Engineer: What surface of the target does the binder cover?

Analyst: The face of a beta sheet, with nearby loops and helix edges, on a DUF3168 domain-containing protein. The binder, a 68-residue minibinder, meets it with helices 1 and 3. All structures and outcomes here are computed, and none is confirmed by experiment.

Engineer: The target sequence is MTFFAVRDEIAEKLKEIPEFLKIYTPLNSVGVTEMSQVTPSAHVNFVRIDKKASAGRGSVNQIGQQWAVTVACRNAQSQMTDGRAVSDEAGLLAEKVIELLPGWQPQASRTALEFISVRDGYSPGFAYITIIFESQKFI

Our first template, the best binder so far, is SLELEFARLIAKLSEMVKRSNLSRAEAREEMQRIIDEFARESPEARRAVQAFKFSLQLQVPILLSMVQ

Predicted structure:
Amino acid sequence: MTFFAVRDEIAEKLKEIPEFLKIYTPLNSVGVTEMSQVTPSAHVNFVRIDKKASAGRGSVNQIGQQWAVTVACRNAQSQMTDGRAVSDEAGLLAEKVIELLPGWQPQASRTALEFISVRDGYSPGFAYITIIFESQKFI
Amino acid sequence: SLELEFARLIAKLSEMVKRSNLSRAEAREEMQRIIDEFARESPEARRAVQAFKFSLQLQVPILLSMVQ
Repeated sequence: MTFFAVRDEIAEKLKEIPEFLKIYTPLNSVGVTEMSQVTPSAHVNFVRIDKKASAGRGSVNQIGQQWAVTVACRNAQSQMTDGRAVSDEAGLLAEKVIELLPGWQPQASRTALEFISVRDGYSPGFAYITIIFESQKFI
Repeated sequence: SLELEFARLIAKLSEMVKRSNLSRAEAREEMQRIIDEFARESPEARRAVQAFKFSLQLQVPILLSMVQ
């Protein structure tokens, strides 16, 4: 079982949301730029590891791996009324991710994915919403 | 592998944020310093930073949101 097994399972699971035209991980984003990315899309990335517990005088460790799913939507410059349409699209897709992933247990995870947090972000021309999930592993 | 080097960089940035009492602005500056130093450690580290540049650009704001 590899370090990125859960990341790859998340990326595969996200294909169940047909509105995403592309699911990125670092491996298939080599050479991709913000301007060249396909949208609407989801990006799945490693964030960090937290030690949760240990037993057996430190010989058994429970760790949490945190994964970020970032929804990316392109700003539609043709909109006459407001820029909020891009943010609304990203929000609807983020809701679909939050409906899909929490409670689902990847094969590489000891537990079902746990929803941790959500935040938004922006750049000129793009709306991003990032959702953090955690999986558990014993080592 | 380049993916593991990239994960090593992300772990270094995450650890700095976790342990620091820096402001968000100071943490951003420290992240850039860590990225630059990491890229100078080896040709493989430099290649990981270059190969995963977009992923890194997405990750920096995520990590900065954890500063507190």

One mutant puts glutamate in place of binder Leu4, isoleucine in place of Phe6 and glycine in place of Ser14. Leu4 rests on target Phe4, Phe6 grazes target Pro26, and Ser14 grazes target Val47 and Arg48. Before I order it, does it hurt binding?

Analyst: Yes, predicted binding suffers badly, and no reliable pose emerges. Charge at a greasy contact or a helix loosened by glycine could each contribute.

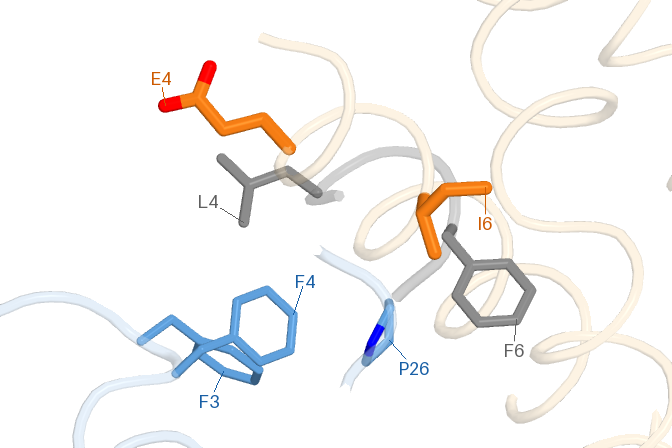
Glutamate at 4 and isoleucine at 6 near target Phe3, Phe4 and Pro26, with old side chains gray, new ones orange and target residues blue. Throughout, dashed lines are the polar contacts of just the one model drawn; the text goes by what most predictions agree on, which may be fewer bonds.

Engineer: Take tyrosine in place of Phe54 and glutamate in place of Gln59. Phe54 nestles among target Val32, Thr33, Glu34, Gln37 and His43; Gln59 touches target Asn45 and hydrogen-bonds to Phe46's backbone. Does the binder hold on differently?

Analyst: Yes, it is predicted to lose hold. Tyr54 adds hydrogen bonds to target Gln37 and Tyr128, but Glu59 loses the backbone bond, plausibly because it lacks glutamine's amide donor.

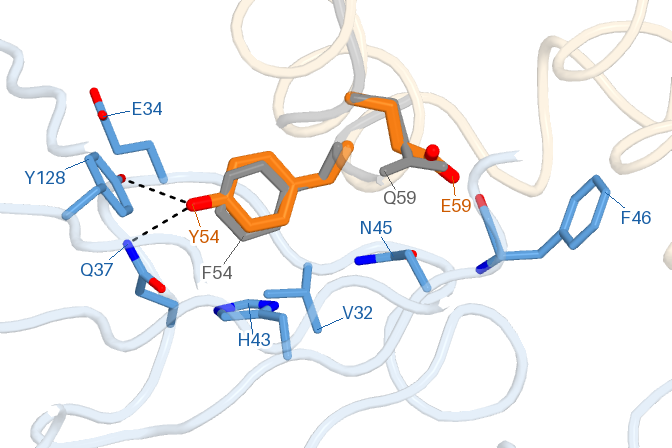
Tyrosine at 54 and glutamate at 59 with target Gln37, Asn45, Phe46 and Tyr128.

Engineer: Consider methionine in place of Glu3 and isoleucine in place of Met66. Glu3 touches target Phe4 and Leu27 and forms a salt bridge with Arg7; Met66 lies on target Val47. Would skipping this mutant mean missing a better binder?

Analyst: No, predicted binding declines sharply. Met3 adds target Pro26 but gives up the salt bridge, and Ile66 only brushes target Arg48. Either swap could be responsible.

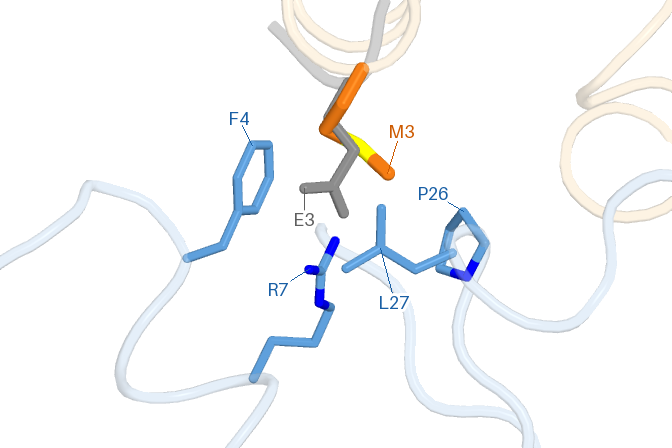
Methionine at 3 with target Phe4, Arg7, Pro26 and Leu27.

Engineer: Now arginine in place of Lys18, isoleucine in place of Leu58 and isoleucine in place of Pro61. Lys18 grazes target Asp50, Leu58 contacts target His43 and Tyr128, and Pro61 grazes target Arg119. These swaps would impair recognition: true?

Analyst: Not true; predicted recognition improves, and this becomes the template. Ile58 keeps both partners, Ile61 reaches target Tyr128, and binder Ile62 and Met66 gain target Ala68 and Ile132 respectively. Removing proline may steady helix 3, though no swap is isolated. Arg18 sits near the like charge of target Arg48.

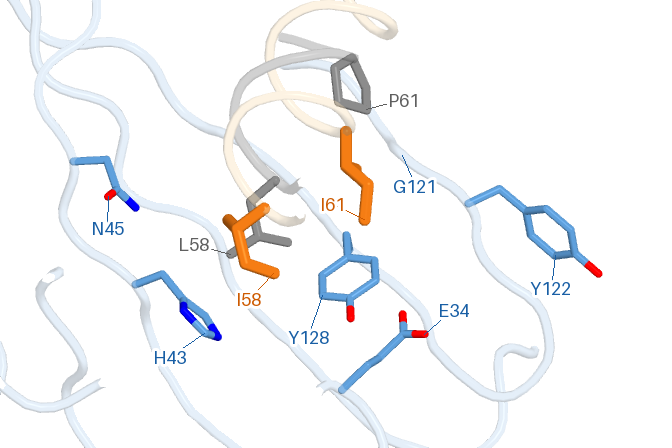
Isoleucines at 58 and 61 with target His43, Asn45 and Tyr128.

Engineer: Leu4 now touches target Phe3 and Phe4, while Glu15 has no regular partner. Do valine in place of Leu4 and arginine in place of Glu15 make association less stable?

Analyst: Yes, the modelled association weakens. Val4 only skims target Phe4, probably being too short, and Arg15 finds no partner.

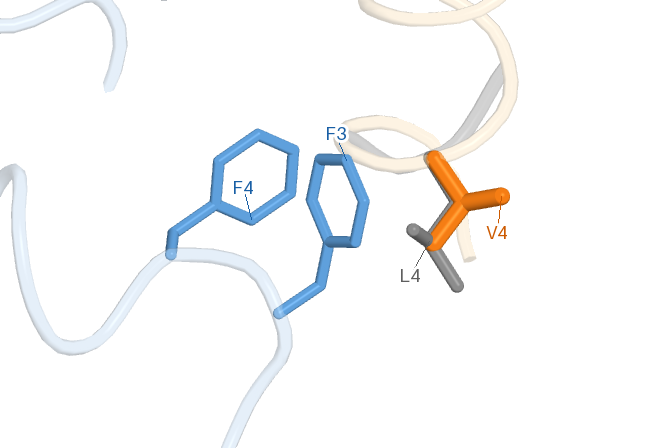
Valine at 4 with target Phe3 and Phe4.

Engineer: Try valine in place of Leu4, leucine in place of Ala11 and leucine in place of Phe54. Leu4 meets both target phenylalanines, Ala11 grazes target Phe46 and Val47, and Phe54 occupies its pocket. Does this hurt binding?

Analyst: Yes, predicted binding suffers. Leu11 settles on target Phe46, but Val4 disengages and Leu54 loses target Thr33 and Gln37. The lost packing may outweigh the gain.

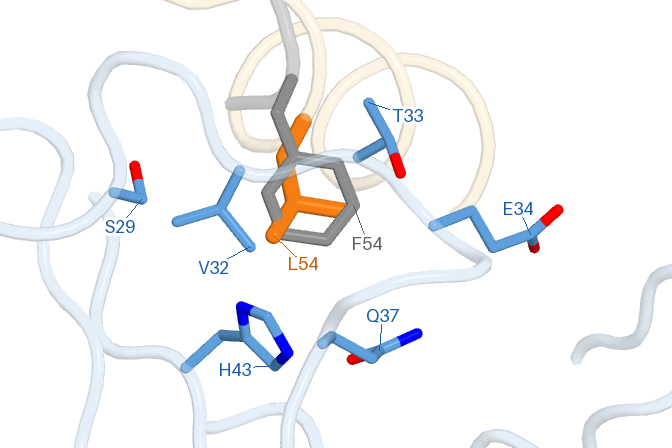
Leucine at 54 with target Val32, Thr33, Glu34, Gln37 and His43.

Engineer: With phenylalanine in place of Ala11, at the edge of target Phe46 and Val47, and alanine in place of Ile58, against target His43 and Tyr128, does the hold change?

Analyst: Yes, the predicted hold is far weaker, with no trustworthy pose. The ring may crowd the interface, or alanine may leave a cavity.

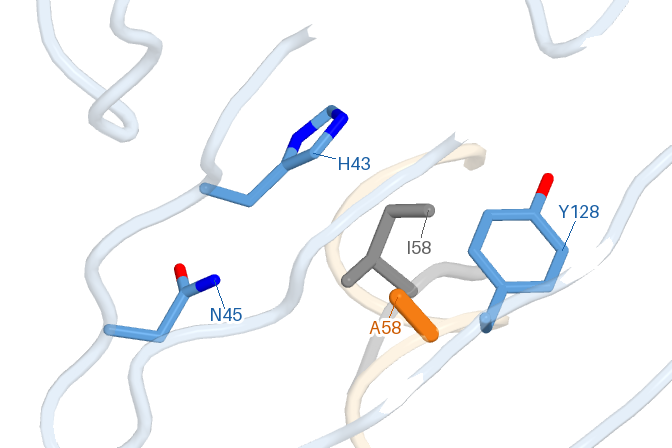
Alanine at 58 with target His43, Asn45 and Tyr128.

Engineer: Another has serine in place of Ala7, which lies against target Phe4 and Phe46, and lysine in place of Phe54, in the pocket by target His43. Would dropping it forfeit a better binder?

Analyst: No, predicted binding falls steeply. Ser7 keeps its partners, but Lys54 moves to target Val30 and Gly31 and the binder shifts. A flexible, charged chain seems a poor substitute for the ring.

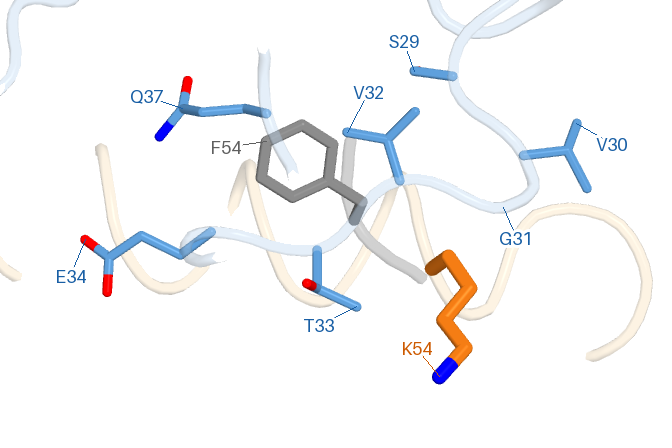
Lysine at 54 with target Val30, Gly31, Val32 and Thr33.

Engineer: Glutamine in place of the partnerless Glu15, with tyrosine in place of Phe52, which rests on target Pro26, would impair recognition. True?

Analyst: True, by prediction. Tyr52 stays on target Pro26 and Gln15 remains unengaged, so the contacts don't explain it.

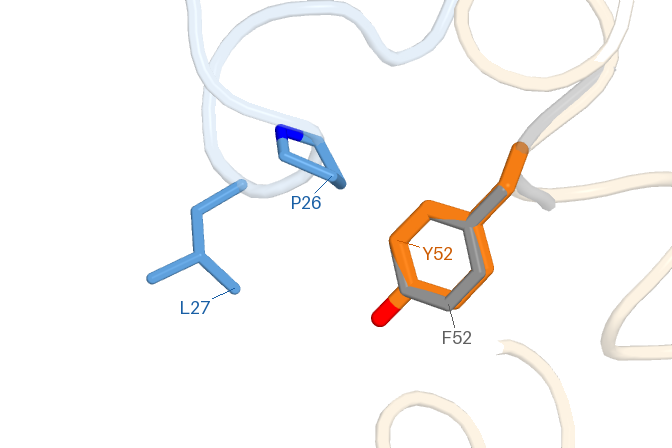
Tyrosine at 52 with target Pro26 and Leu27.

Engineer: Next, isoleucine in place of Phe6, glutamine in place of Arg18 and asparagine in place of Ile58. The old residues sit, respectively, on target Pro26, near Arg48, and against His43 and Tyr128. Is association less stable?

Analyst: Much less, in the prediction, and the pose is uncertain. Polar asparagine probably suits those rings poorly, but Ile6 is also suspect, having appeared in another mutant without a reliable pose.

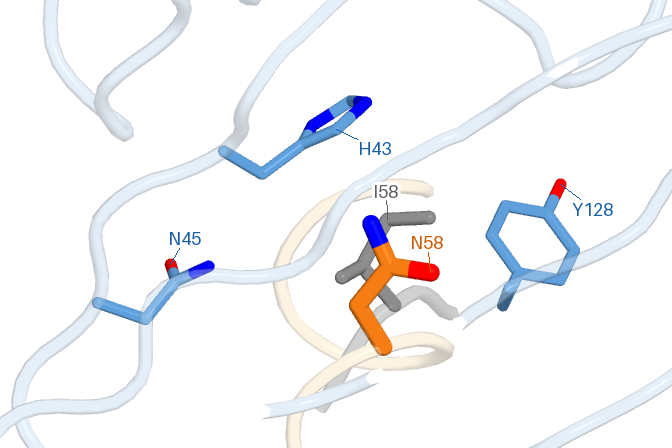
Asparagine at 58 with target His43, Asn45 and Tyr128.

Engineer: Consider leucine in place of Ala7, leucine in place of Ala51 and glutamine in place of Ser55. Ala7 meets target Phe4 and Phe46, Ala51 grazes target Val30, and Ser55 touches target Pro26. Before ordering, should I expect harm?

Analyst: Yes, predicted binding suffers greatly. Leu51 packs against target Val30 and Gln55 hydrogen-bonds to target Ser29, but Leu7 loses target Phe46, and binder Leu4 loses both phenylalanines. Bulk at 7 may lever helix 1 away.

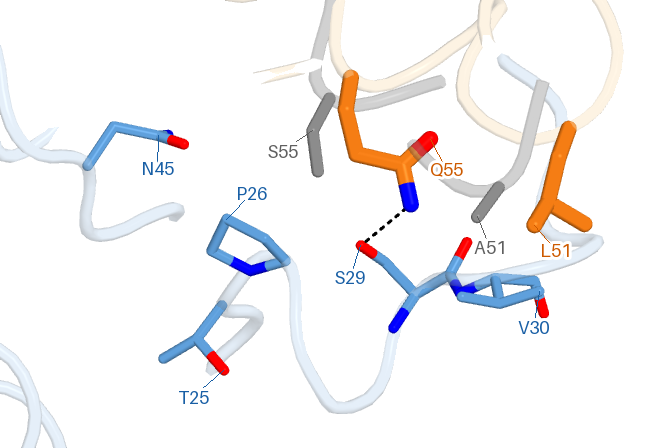
Glutamine at 55 and leucine at 51 with target Pro26, Ser29 and Val30.

Engineer: What about glutamine in place of Phe52, methionine in place of Phe54 and leucine in place of Ile58? The originals cover target Pro26, the pocket, and target His43 and Tyr128. Does it hold differently?

Analyst: Yes, it loses much of its predicted hold. Gln52 and Leu58 keep their partners, Met54 loses target Gln37, and binder Leu4 and Ile10 shed contacts. Removing two rings may unsettle the whole fit.

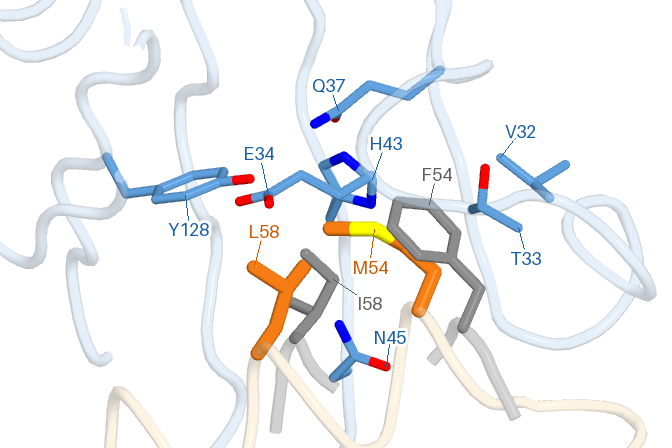
Methionine at 54 and leucine at 58 with target Gln37, His43 and Tyr128.

Engineer: Then there's valine in place of Ile10, lysine in place of Glu15 and histidine in place of Phe54. Ile10 lies on target Phe46 and Val47, Glu15 is free, and Phe54 fills the pocket. Would omitting it miss a better binder?

Analyst: No, predicted binding declines sharply. The binder shifts, His54 moves to target Gly31, Val10 only skims target Phe46, and Lys15 stays free. Histidine may be too polar for the pocket.

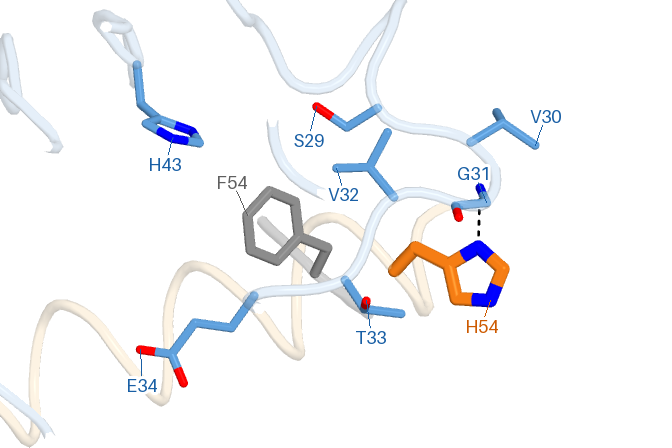
Histidine at 54 with target Gly31, Val32 and His43.

Engineer: Methionine in place of Glu3, the partner of target Arg7, plus leucine in place of Ala11, bordering target Phe46 and Val47, would impair recognition. True?

Analyst: Not true; predicted recognition stays about steady, and the template stands. Met3 adds target Pro26 and Leu11 engages target Phe46, perhaps offsetting the lost salt bridge and binder Leu4's lost packing.

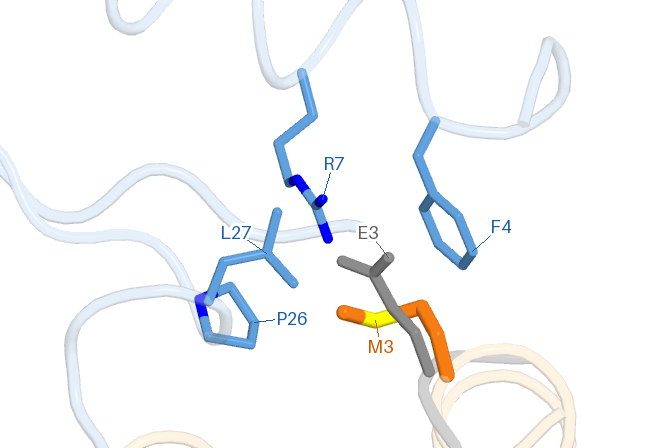
Methionine at 3 beside target Phe4, Arg7, Pro26 and Leu27.

Engineer: Take methionine in place of Ile10, methionine in place of Phe52 and leucine in place of Phe54. The originals contact target Phe46 and Val47, target Pro26, and the pocket. Is association less stable?

Analyst: Yes, it is predicted to be. Met52 keeps target Pro26, and Leu54 trades target Glu34 for Tyr24 and gains a backbone bond to Val32. But Met10 disengages and binder Leu4 and Ala7 lose target Phe4, suggesting helix 1 loosens.

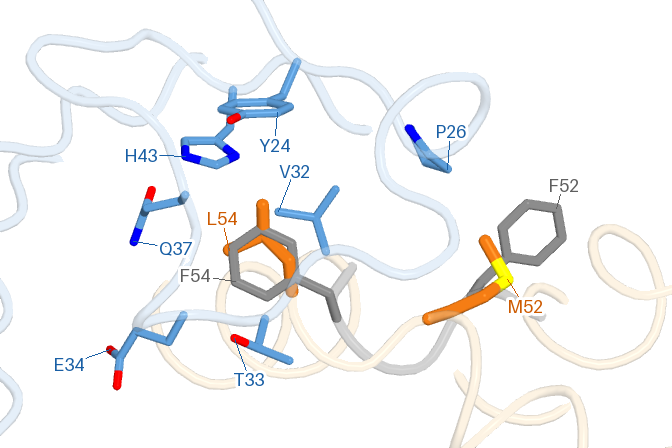
Leucine at 54 and methionine at 52 with target Tyr24, Pro26, Val32 and His43.

Engineer: Before I order valine in place of Ile10, on target Phe46 and Val47, with phenylalanine in place of Arg18, near target Arg48, does that hurt binding?

Analyst: No, it is predicted to help, and becomes the template. Val10 keeps both partners, while Phe18 packs against target Arg48. Trading charge repulsion for a ring against arginine is a plausible reason, though the swaps come together.

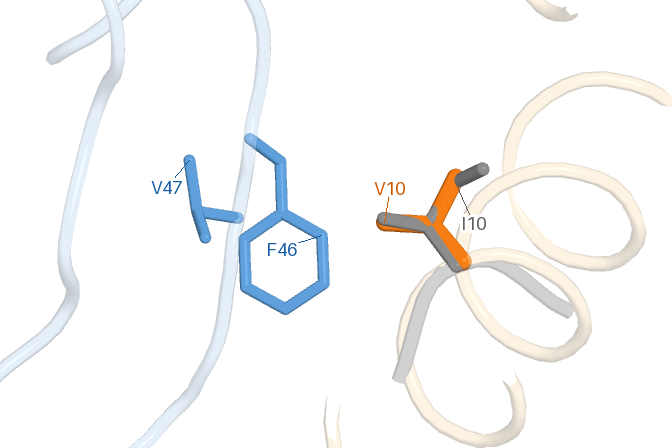
Valine at 10 with target Phe46 and Val47.

Engineer: Which design is best overall?

Analyst: That one, carrying Val10, Phe18, Ile58 and Ile61. Its interface is confidently modelled and its predicted binding far exceeds the start's: SLELEFARLVAKLSEMVFRSNLSRAEAREEMQRIIDEFARESPEARRAVQAFKFSLQIQVIILLSMVQ

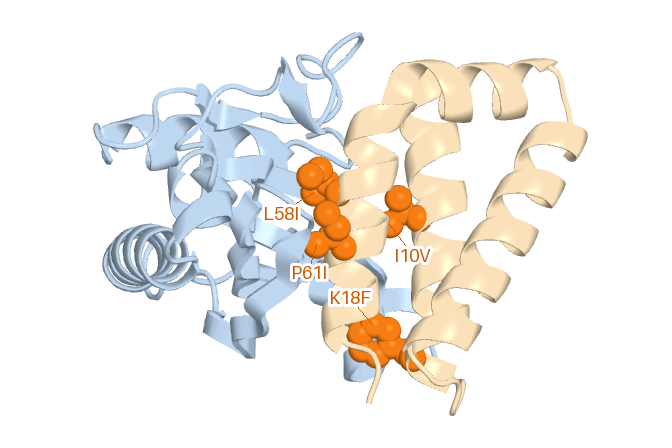
The final complex, with the target pale blue, the binder pale orange and side chains that differ from the start as orange spheres.

Engineer: So what does this target want?

Analyst: The predictions favor mostly hydrophobic packing from both helices. On binder helix 1, that means leucine at 4 against target Phe3 and Phe4, phenylalanine at 6 on Pro26, small alanine at 7, a beta-branched residue at 10 on Phe46 and Val47, and a ring at 18 on Arg48. Glu3's salt bridge appears negotiable.

On helix 3, they favor phenylalanine at 52 on target Pro26 and at 54 in the pocket by Val32 and His43, isoleucines at 58 and 61 against Tyr128, and glutamine at 59 for Phe46's backbone. Binder Ile62 and Met66 extend the packing to target Ala68, Thr130 and Ile132.

They disfavor replacing Phe54, shortening Leu4, bulk at 7, and small or polar residues at 58, though all of these are inferences from combined swaps.